Changing a helical minibinder against ribosomal protein uL24

The starting design was a 63-residue minibinder that rested its second and third helices against uL24, a large ribosomal subunit protein from Deferribacterales.

Target sequence: MNVKLKLKTDDPVIVTTGKDKGTKSKVVKLDKADGKVICENVNVSKKHMKPNQFNPDGGIMDKPMPLNISNVAYYCSKCSKGVKLGIKVLESGKKVRFCRSCGEIIDKD

Starting binder sequence: MDREFERLMRREYRRARSPEEKFAVVFRFMRELRKRKDSSDYWYLMYELFEMYEEAEREYRRQ

Modelled complex:
């Protein structure tokens, strides 16, 4: 299974397909095994919660639903667009991510 | 980052001994979380609370 393993929590992303296409967001949670991602205020579904003794008011809640990771791309501020990431090995032997469009190293630690 | 909120949320959920108590925990924390919709952790925590709710609902149906 070739999932998009290069994304990390807190990465800036842009939605590339669907009703939220063009929305800039941030990765909240990744499910690498299923190739799914949760992004801030993206793919939000309204859930009707019925009143009961534990939630007597009930109500409609906004549930963030998983996106297919193929529907988002890392947002490179230098390129001002969604990009593909690559992995390169520094002289120290450390692996870092880089923007395949402009070459900018993403991991600045 | 609402690390203390998350720690309390998970601790209270873990302490709950029945689906009914788990529902009470989830709804209490959902109400508190809605007061802070501008928090950077809002969507993460709401997702986690919904996962807890669905788990408790499955347990409740098995009773």
């Amino acid at each position: 299974m070739n999932v998009k393993l290069k994304l990390k929590t807190d990465d800036p992303v842009i939605v590339t397909t669907g009703k939220d296409k063009g929305t800039k967001s941030k990765v909240v949670k990744l499910d690498k095994a299923d190739g799914k991602v949760i992004c801030e205020n993206v793919n939000v579904s309204k859930k009707h919660m019925k009143p009961n003794q534990f939630n007597p008011d009930g109500g409609i809640m906004d549930k963030p639903m998983p996106l297919n990771i193929s529907n988002v791309a890392y947002y490179c501020s230098k390129c001002s667009k969604g990009v593909k990431l690559g992995i390169k090995v520094l002289e120290s032997g450390k692996k870092v991510r880089f923007c395949r469009s402009c070459g900018e190293i993403i991991d600045k630690d | 980052m609402d690390r203390e909120f998350e720690r309390l949320m998970r601790r209270e959920y873990r302490r709950a001994r029945s689906p009914e108590e788990k529902f009470a925990v989830v709804f209490r924390f959902m109400r508190e979380l809605r007061k802070r919709k501008d928090s950077s952790d809002y969507w993460y925590l709401m997702y986690e609370l919904f996962e807890m709710y669905e788990e408790a609902e499955r347990e409740y149906r098995r009773q």

Every structure and outcome here was computed rather than measured, so the effects are plausible but untested predictions.

From helix 2, binder Glu20, Phe23 and Phe27 lay against Phe54 in a target loop, while binder Met30 and Arg34 met target Met61 on a strand. From helix 3, binder Trp43 spread over target Glu40, Asn41, Val44, Asp62 and Pro64, and binder Phe50 nestled among target Lys47, Met49, Met61 and Lys63. Binder Glu48 and Glu54 formed salt bridges with target Lys29 and Lys63, respectively. This design was the first lead, and all changes below were to the binder.

1. Glu32→Leu, in helix 2, gave neither a better nor a poorer predicted binder. Neither side chain made lasting contact with the target, so exchanging a charge for a hydrocarbon probably offered the interface little. The starting design remained the current lead.

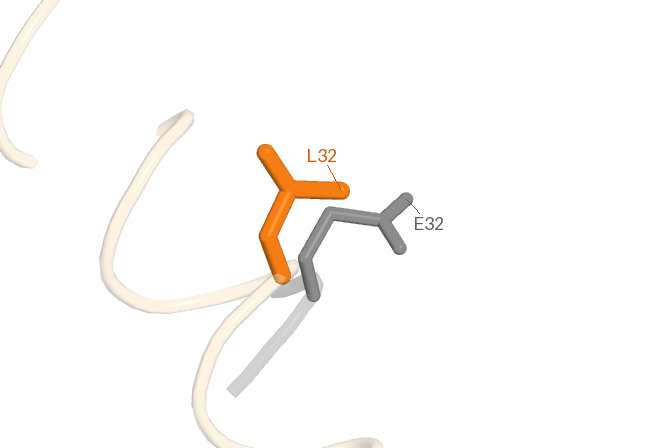
Glu32→Leu, with no target residue near enough to draw; close-ups show old side chains in gray, new ones in orange and target residues in blue. These views use one predicted model apiece and draw its polar contacts as dashes; the text counts only contacts that most of the models share.

2. Ser40→Glu, in the loop before helix 3, and Tyr53→Ile, within that helix, produced a comparable predicted binder. Serine had grazed target Glu40, and tyrosine had rested on target Met49. The new design could not be placed with confidence, leaving its contacts uncertain, and the current lead stood.

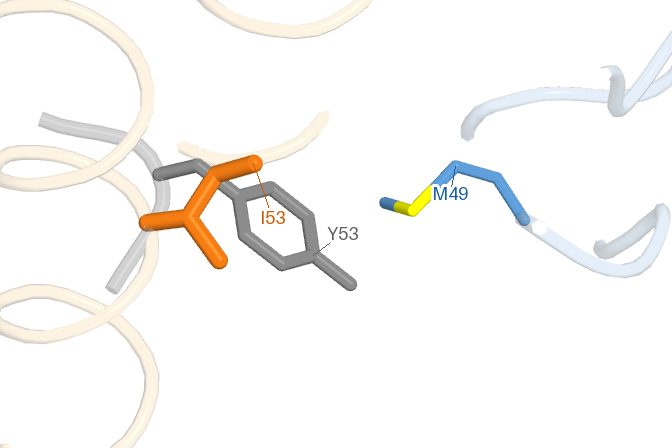
Tyr53→Ile beside target Met49.

3. With Arg34→Lys in helix 2 and Met46→Leu in helix 3, the design was an equivalent predicted binder. Lysine, also long and positive, kept arginine's contact with target Met61. Leucine settled against target Pro64, which methionine had only brushed. Both changes preserved the general chemistry, and neither was kept.

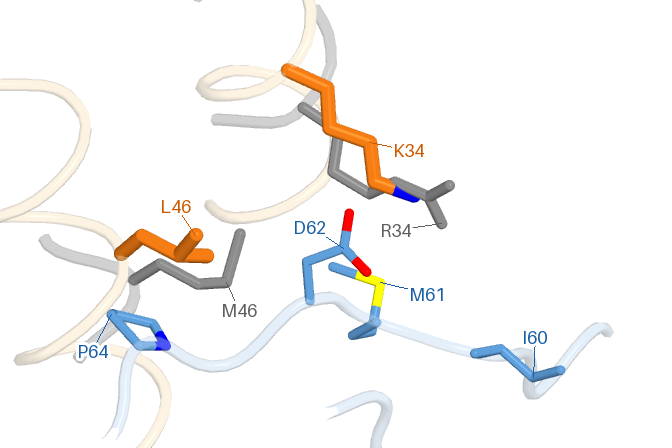
Met46→Leu and Arg34→Lys with target Ile60, Met61, Asp62 and Pro64.

4. Glu48→Thr, in helix 3, left a predicted binder on a par with the current lead. Neutral threonine could not replace glutamate's salt bridge to target Lys29, but the modelled pose was too uncertain to show whether anything compensated. The change was dropped.

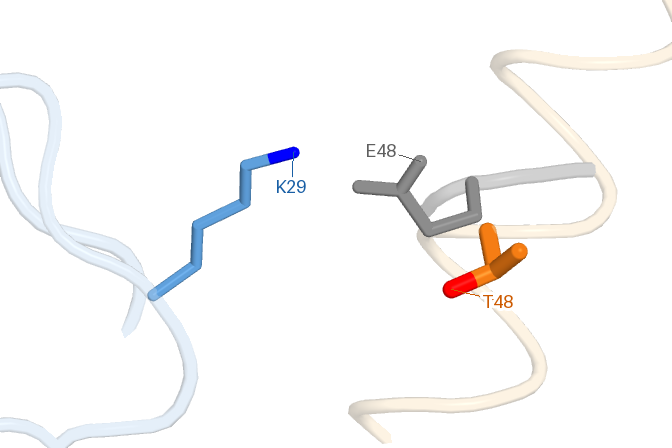
Glu48→Thr beside target Lys29.

5. Phe50→Trp, in helix 3, made a better predicted binder. Tryptophan retained phenylalanine's contacts with target Lys47, Met49, Met61 and Lys63, and added a hydrogen bond to the backbone of target Asp62. Its broad ring probably suited the methionines and the hydrocarbon stems of the lysines, while its NH supplied a donor that phenylalanine lacks. Binder Lys37 also gained a salt bridge to target Asp62. This design became the current lead.

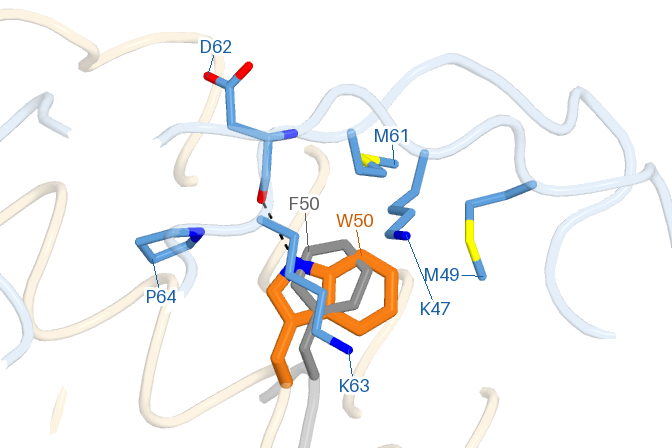
Phe50→Trp among target Lys47, Met49, Met61, Asp62 and Lys63.

6. Trp50→Tyr with Tyr53→Trp, both in helix 3, gave a far poorer predicted binder. The pair removed the tryptophan bonded to target Asp62 and enlarged the ring that had lain on target Met49. Either could have spoiled the fit, but no reliable pose emerged to distinguish them. The current lead stayed.

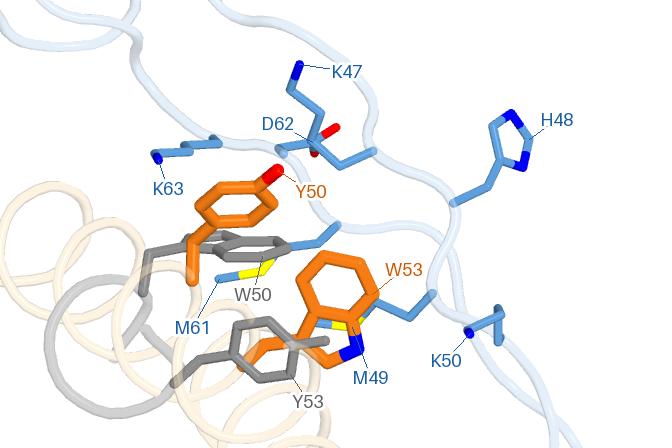
Trp50→Tyr and Tyr53→Trp near target Lys47, Met49, Met61 and Asp62.

7. A better predicted binder came from Phe29→Tyr and Arg31→His, both in helix 2. Position 29 had no steady target contact before or after. Histidine kept arginine's hydrogen bond to target Asn55, added another to the backbone of target Gly58, and leaned on target Met61. A compact ring able to both bond and pack is a plausible explanation, though neither change was tested alone. Both were carried forward.

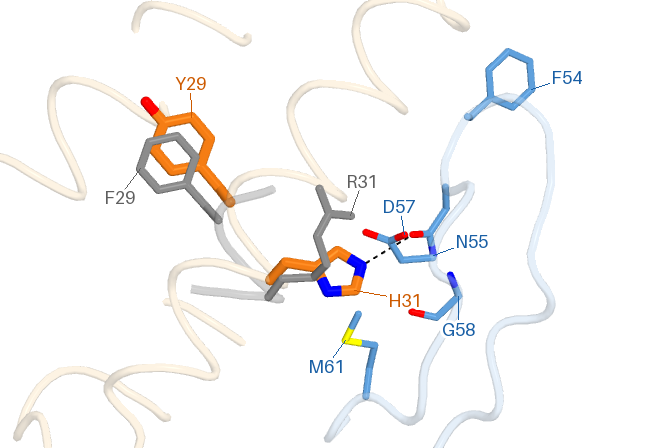
Arg31→His and Phe29→Tyr with target Asn55, Gly58 and Met61.

8. Phe23→Asp and Met30→Glu in helix 2, with Tyr60→Phe in helix 3, yielded a much poorer predicted binder. Aspartate traded packing on target Phe54 for a hydrogen bond to target Asn52. Glutamate still met target Met61, and position 60 stayed clear of the target. Binder His31 lost its hold on target Asn55 and Met61. Placing charges beside nonpolar surface may have been costly, and the current lead was retained.

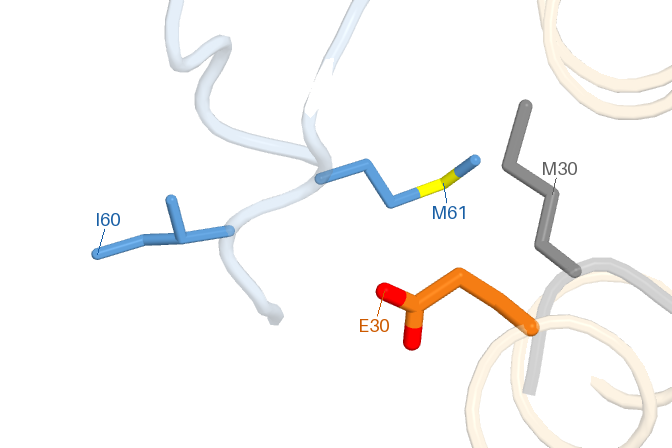
Met30→Glu near target Ile60 and Met61.

9. His31→Arg and Trp50→Phe restored two starting residues and made a far poorer predicted binder. Arginine scarcely reached target Asn55 and lacked histidine's contacts with target Gly58 and Met61. Phenylalanine occupied the same site as tryptophan but could not hydrogen-bond to the backbone of target Asp62. The result supported keeping both residues of the current lead, without separating their contributions.

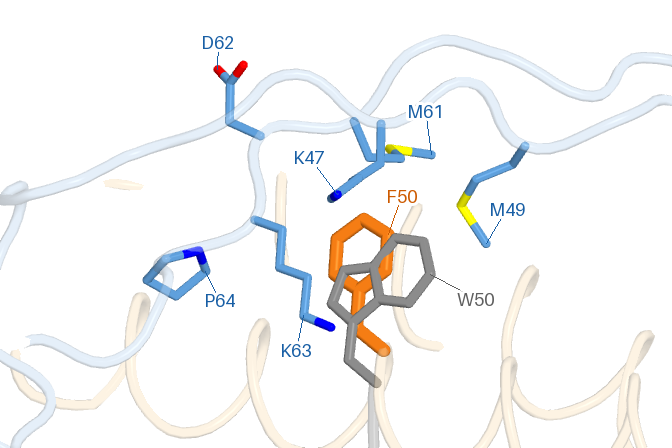
Trp50→Phe among target Lys47, Met49, Met61, Asp62 and Lys63.

10. After Lys37→His in the loop and Trp43→Asn in helix 3, the design was a much poorer predicted binder. Lysine had only grazed target Asp62 in the current lead, whereas tryptophan had covered a wide patch including target Val44 and Pro64. Small, polar asparagine probably could not replace that surface, although the new pose was too doubtful to confirm this. Neither change was kept.

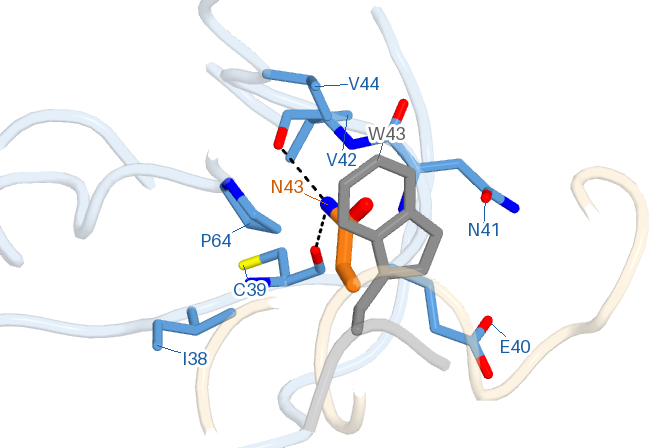
Trp43→Asn near target Glu40, Asn41, Val44 and Pro64.

11. Met30→Arg in helix 2 and Tyr47→Leu in helix 3 resulted in a far poorer predicted binder. Arginine kept the contact with target Met61, reached target Met49 and hydrogen-bonded to the backbone of target Gly58. Leucine, like tyrosine, touched target Lys29 and Ile38. However, binder His31 and Arg34 both left target Met61, and His31 lost its bond to target Asn55. The long arginine may have gained contacts at its neighbours' expense. The current lead held.

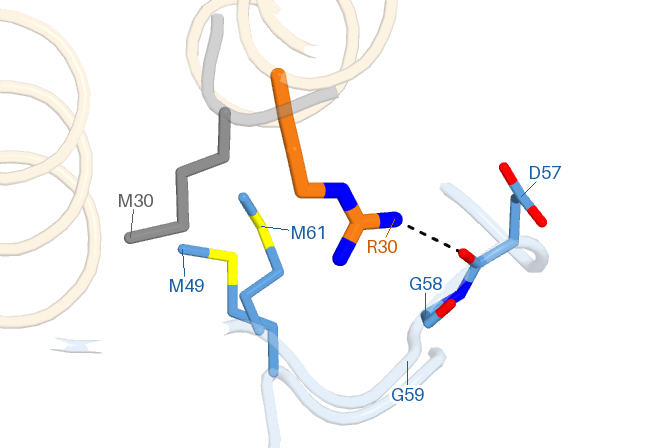
Met30→Arg with target Met49, Gly58 and Met61.

12. Tyr42→Gln and Glu48→Asp, both in helix 3, gave a much poorer predicted binder. Tyrosine had hydrogen-bonded to target Asp62, and glutamate had paired with target Lys29. The shorter replacements may have lacked the reach, but the pose was unreliable. Since threonine at 48 had been tolerated earlier, the lost tyrosine was a reasonable suspect. Both changes were dropped.

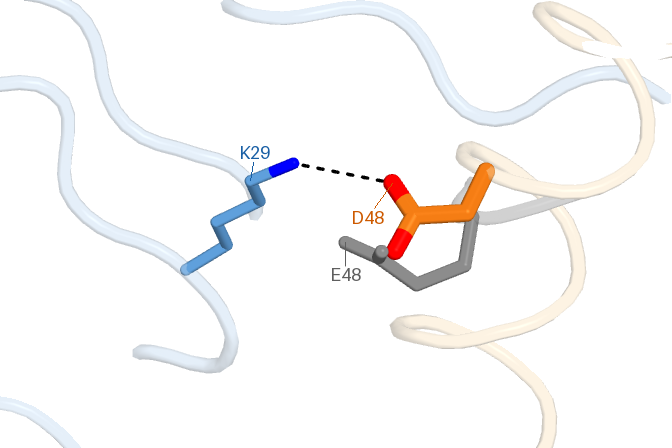
Glu48→Asp beside target Lys29.

13. Phe23→Leu in helix 2 and Tyr53→Leu in helix 3 produced a better predicted binder. Leu23 preserved the packing on target Phe54, while Leu53 only skimmed target Met49, where tyrosine had rested. Binder Tyr60 now reached target Phe54, and binder Met46 met target Pro64. The smaller nonpolar side chains may have let the helices settle more favorably. This design became the current lead.

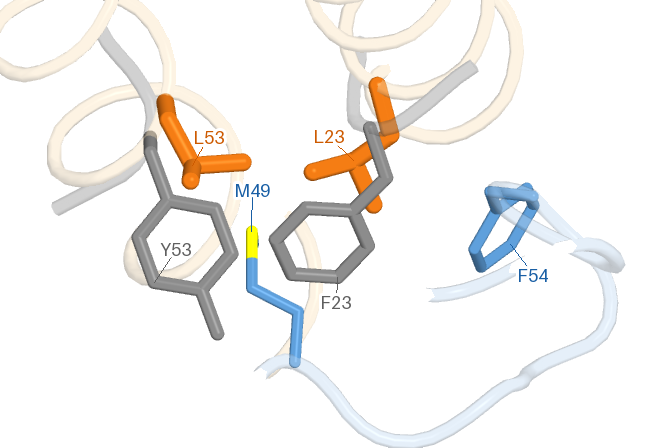
Phe23→Leu and Tyr53→Leu with target Met49 and Phe54.

14. Leu23→Tyr and Arg34→Lys in helix 2, with Glu54→Asp in helix 3, made an essentially unchanged predicted binder. Tyrosine still lay on target Phe54. Lysine stayed against target Met61 and added a hydrogen bond to the backbone of target Ile60, while the shorter aspartate lost the salt bridge to target Lys63. Gains and losses may have cancelled, and the current lead remained.

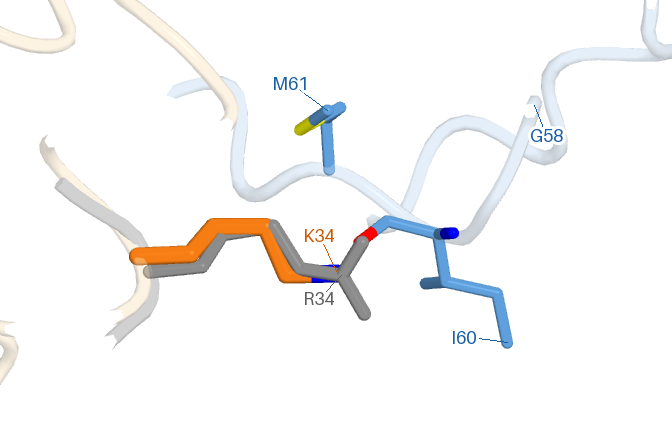
Arg34→Lys with target Gly58, Ile60 and Met61.

15. A far poorer predicted binder followed Leu23→Met, Met30→Leu and Trp50→Leu. The two helix 2 replacements kept their respective contacts with target Phe54 and Met61. Leu50, smaller than tryptophan and lacking a donor, lost target Met49 and the backbone bond to target Asp62. Binder His31 and Tyr42 also lost their hydrogen bonds. Position 50 seemed the likeliest cause, though it was not isolated. None of the changes was kept.

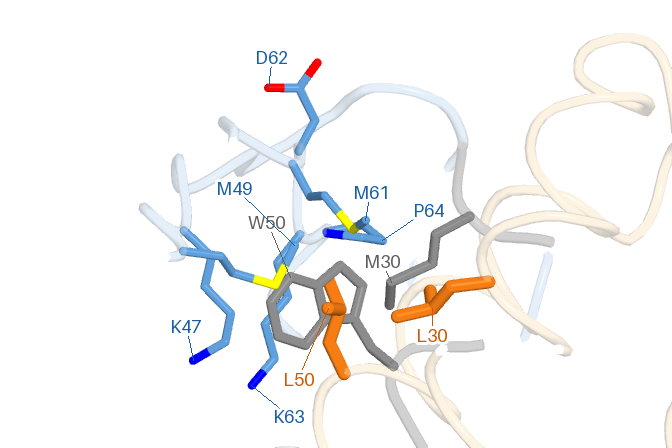
Trp50→Leu and Met30→Leu near target Lys47, Met49, Met61 and Asp62.

16. His31→Val with Trp50→Ser also gave a much poorer predicted binder. Valine made no lasting contact where histidine had engaged target Asn55 and Met61. Serine touched target Met61 and Lys63 but gave up target Lys47, Met49 and Asp62. Both side chains were probably too short to span the gaps left by the rings, and the current lead stood.

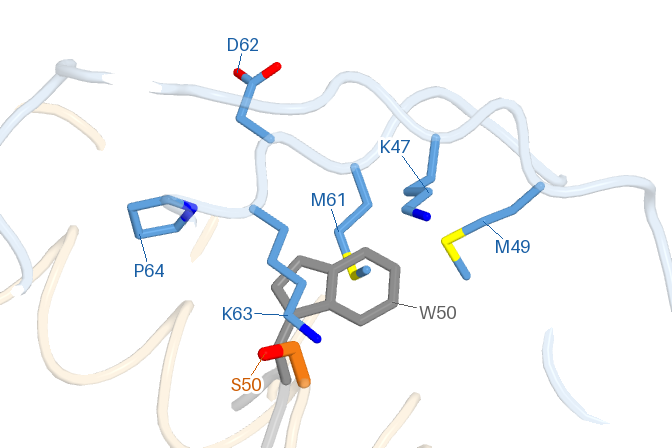
Trp50→Ser among target Lys47, Met49, Met61, Asp62 and Lys63.

17. Phe27→Tyr, in helix 2, left the design about as good a predicted binder as the current lead. Both rings lay against target Met49, Phe54 and Asn55, and the added hydroxyl found no hydrogen-bonding partner on the target. The change was not adopted.

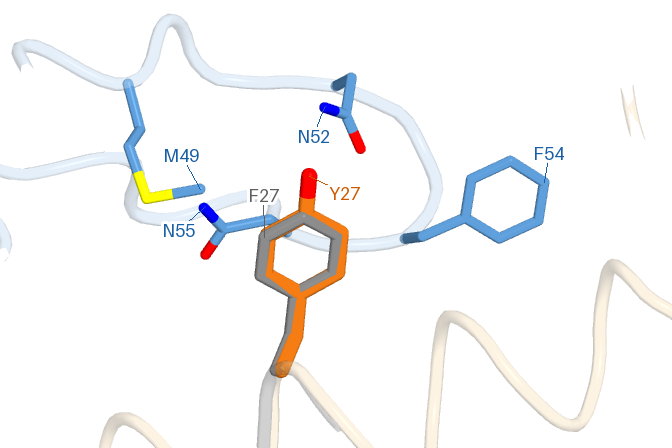
Phe27→Tyr with target Met49, Phe54 and Asn55.

18. Phe27→Tyr, combined with Leu33→Ala in helix 2 and Ser40→Ala in the loop, made a better predicted binder. Tyrosine again matched phenylalanine's contacts, position 33 stayed off the target, and alanine at 40, like serine, just brushed target Glu40. Because tyrosine alone had made no difference, the gain presumably involved one or both alanines, but the contacts did not explain it. All three changes were kept.

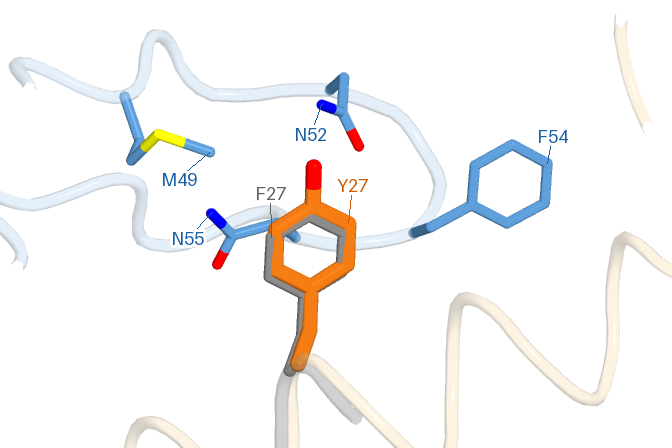
Phe27→Tyr near target Met49, Asn52, Phe54 and Asn55.

This last design was the best overall, a far better predicted binder than the start, with a confidently modelled interface. It carried Phe23→Leu, Phe27→Tyr, Phe29→Tyr, Arg31→His, Leu33→Ala, Ser40→Ala, Phe50→Trp and Tyr53→Leu.

Final binder sequence: MDREFERLMRREYRRARSPEEKLAVVYRYMHEARKRKDSADYWYLMYELWEMLEEAEREYRRQ

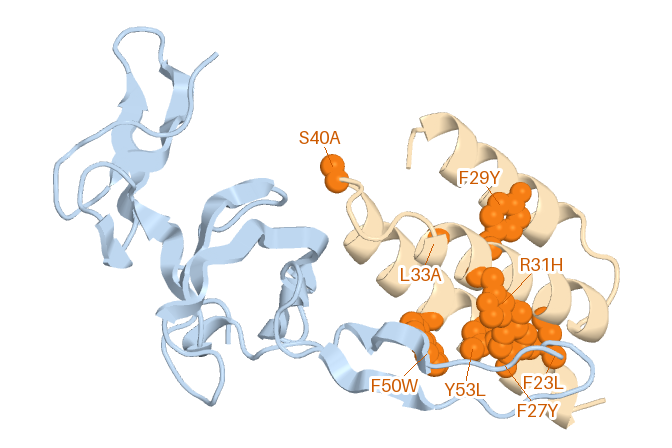
The final complex, with the target in pale blue, the binder in pale orange and side chains that differ from the start as orange spheres.

The predictions favored a binder that covered the target's exposed Met49, Phe54 and Met61 while supplying well-placed hydrogen bonds. The clearest preference was for tryptophan at binder position 50, lying among the target's methionines and lysines and bonding to its Asp62 backbone. Along binder helix 2, they favored leucine or an aromatic ring at 23, an aromatic ring at 27, methionine at 30, histidine at 31 for target Asn55 and Met61, and arginine or lysine at 34. Along helix 3, the best design kept the broad Trp43 over target Val44 and Pro64, Tyr42 bonded to target Asp62, and Tyr47 against target Lys29 and Ile38. Binder glutamates at 48 and 54 complemented target Lys29 and Lys63, though neither salt bridge appeared essential.

The predictions argued against shrinking binder Trp43 or Trp50, replacing His31, or introducing charge at binder positions 23 and 30, although each of these warnings came from designs with several changes.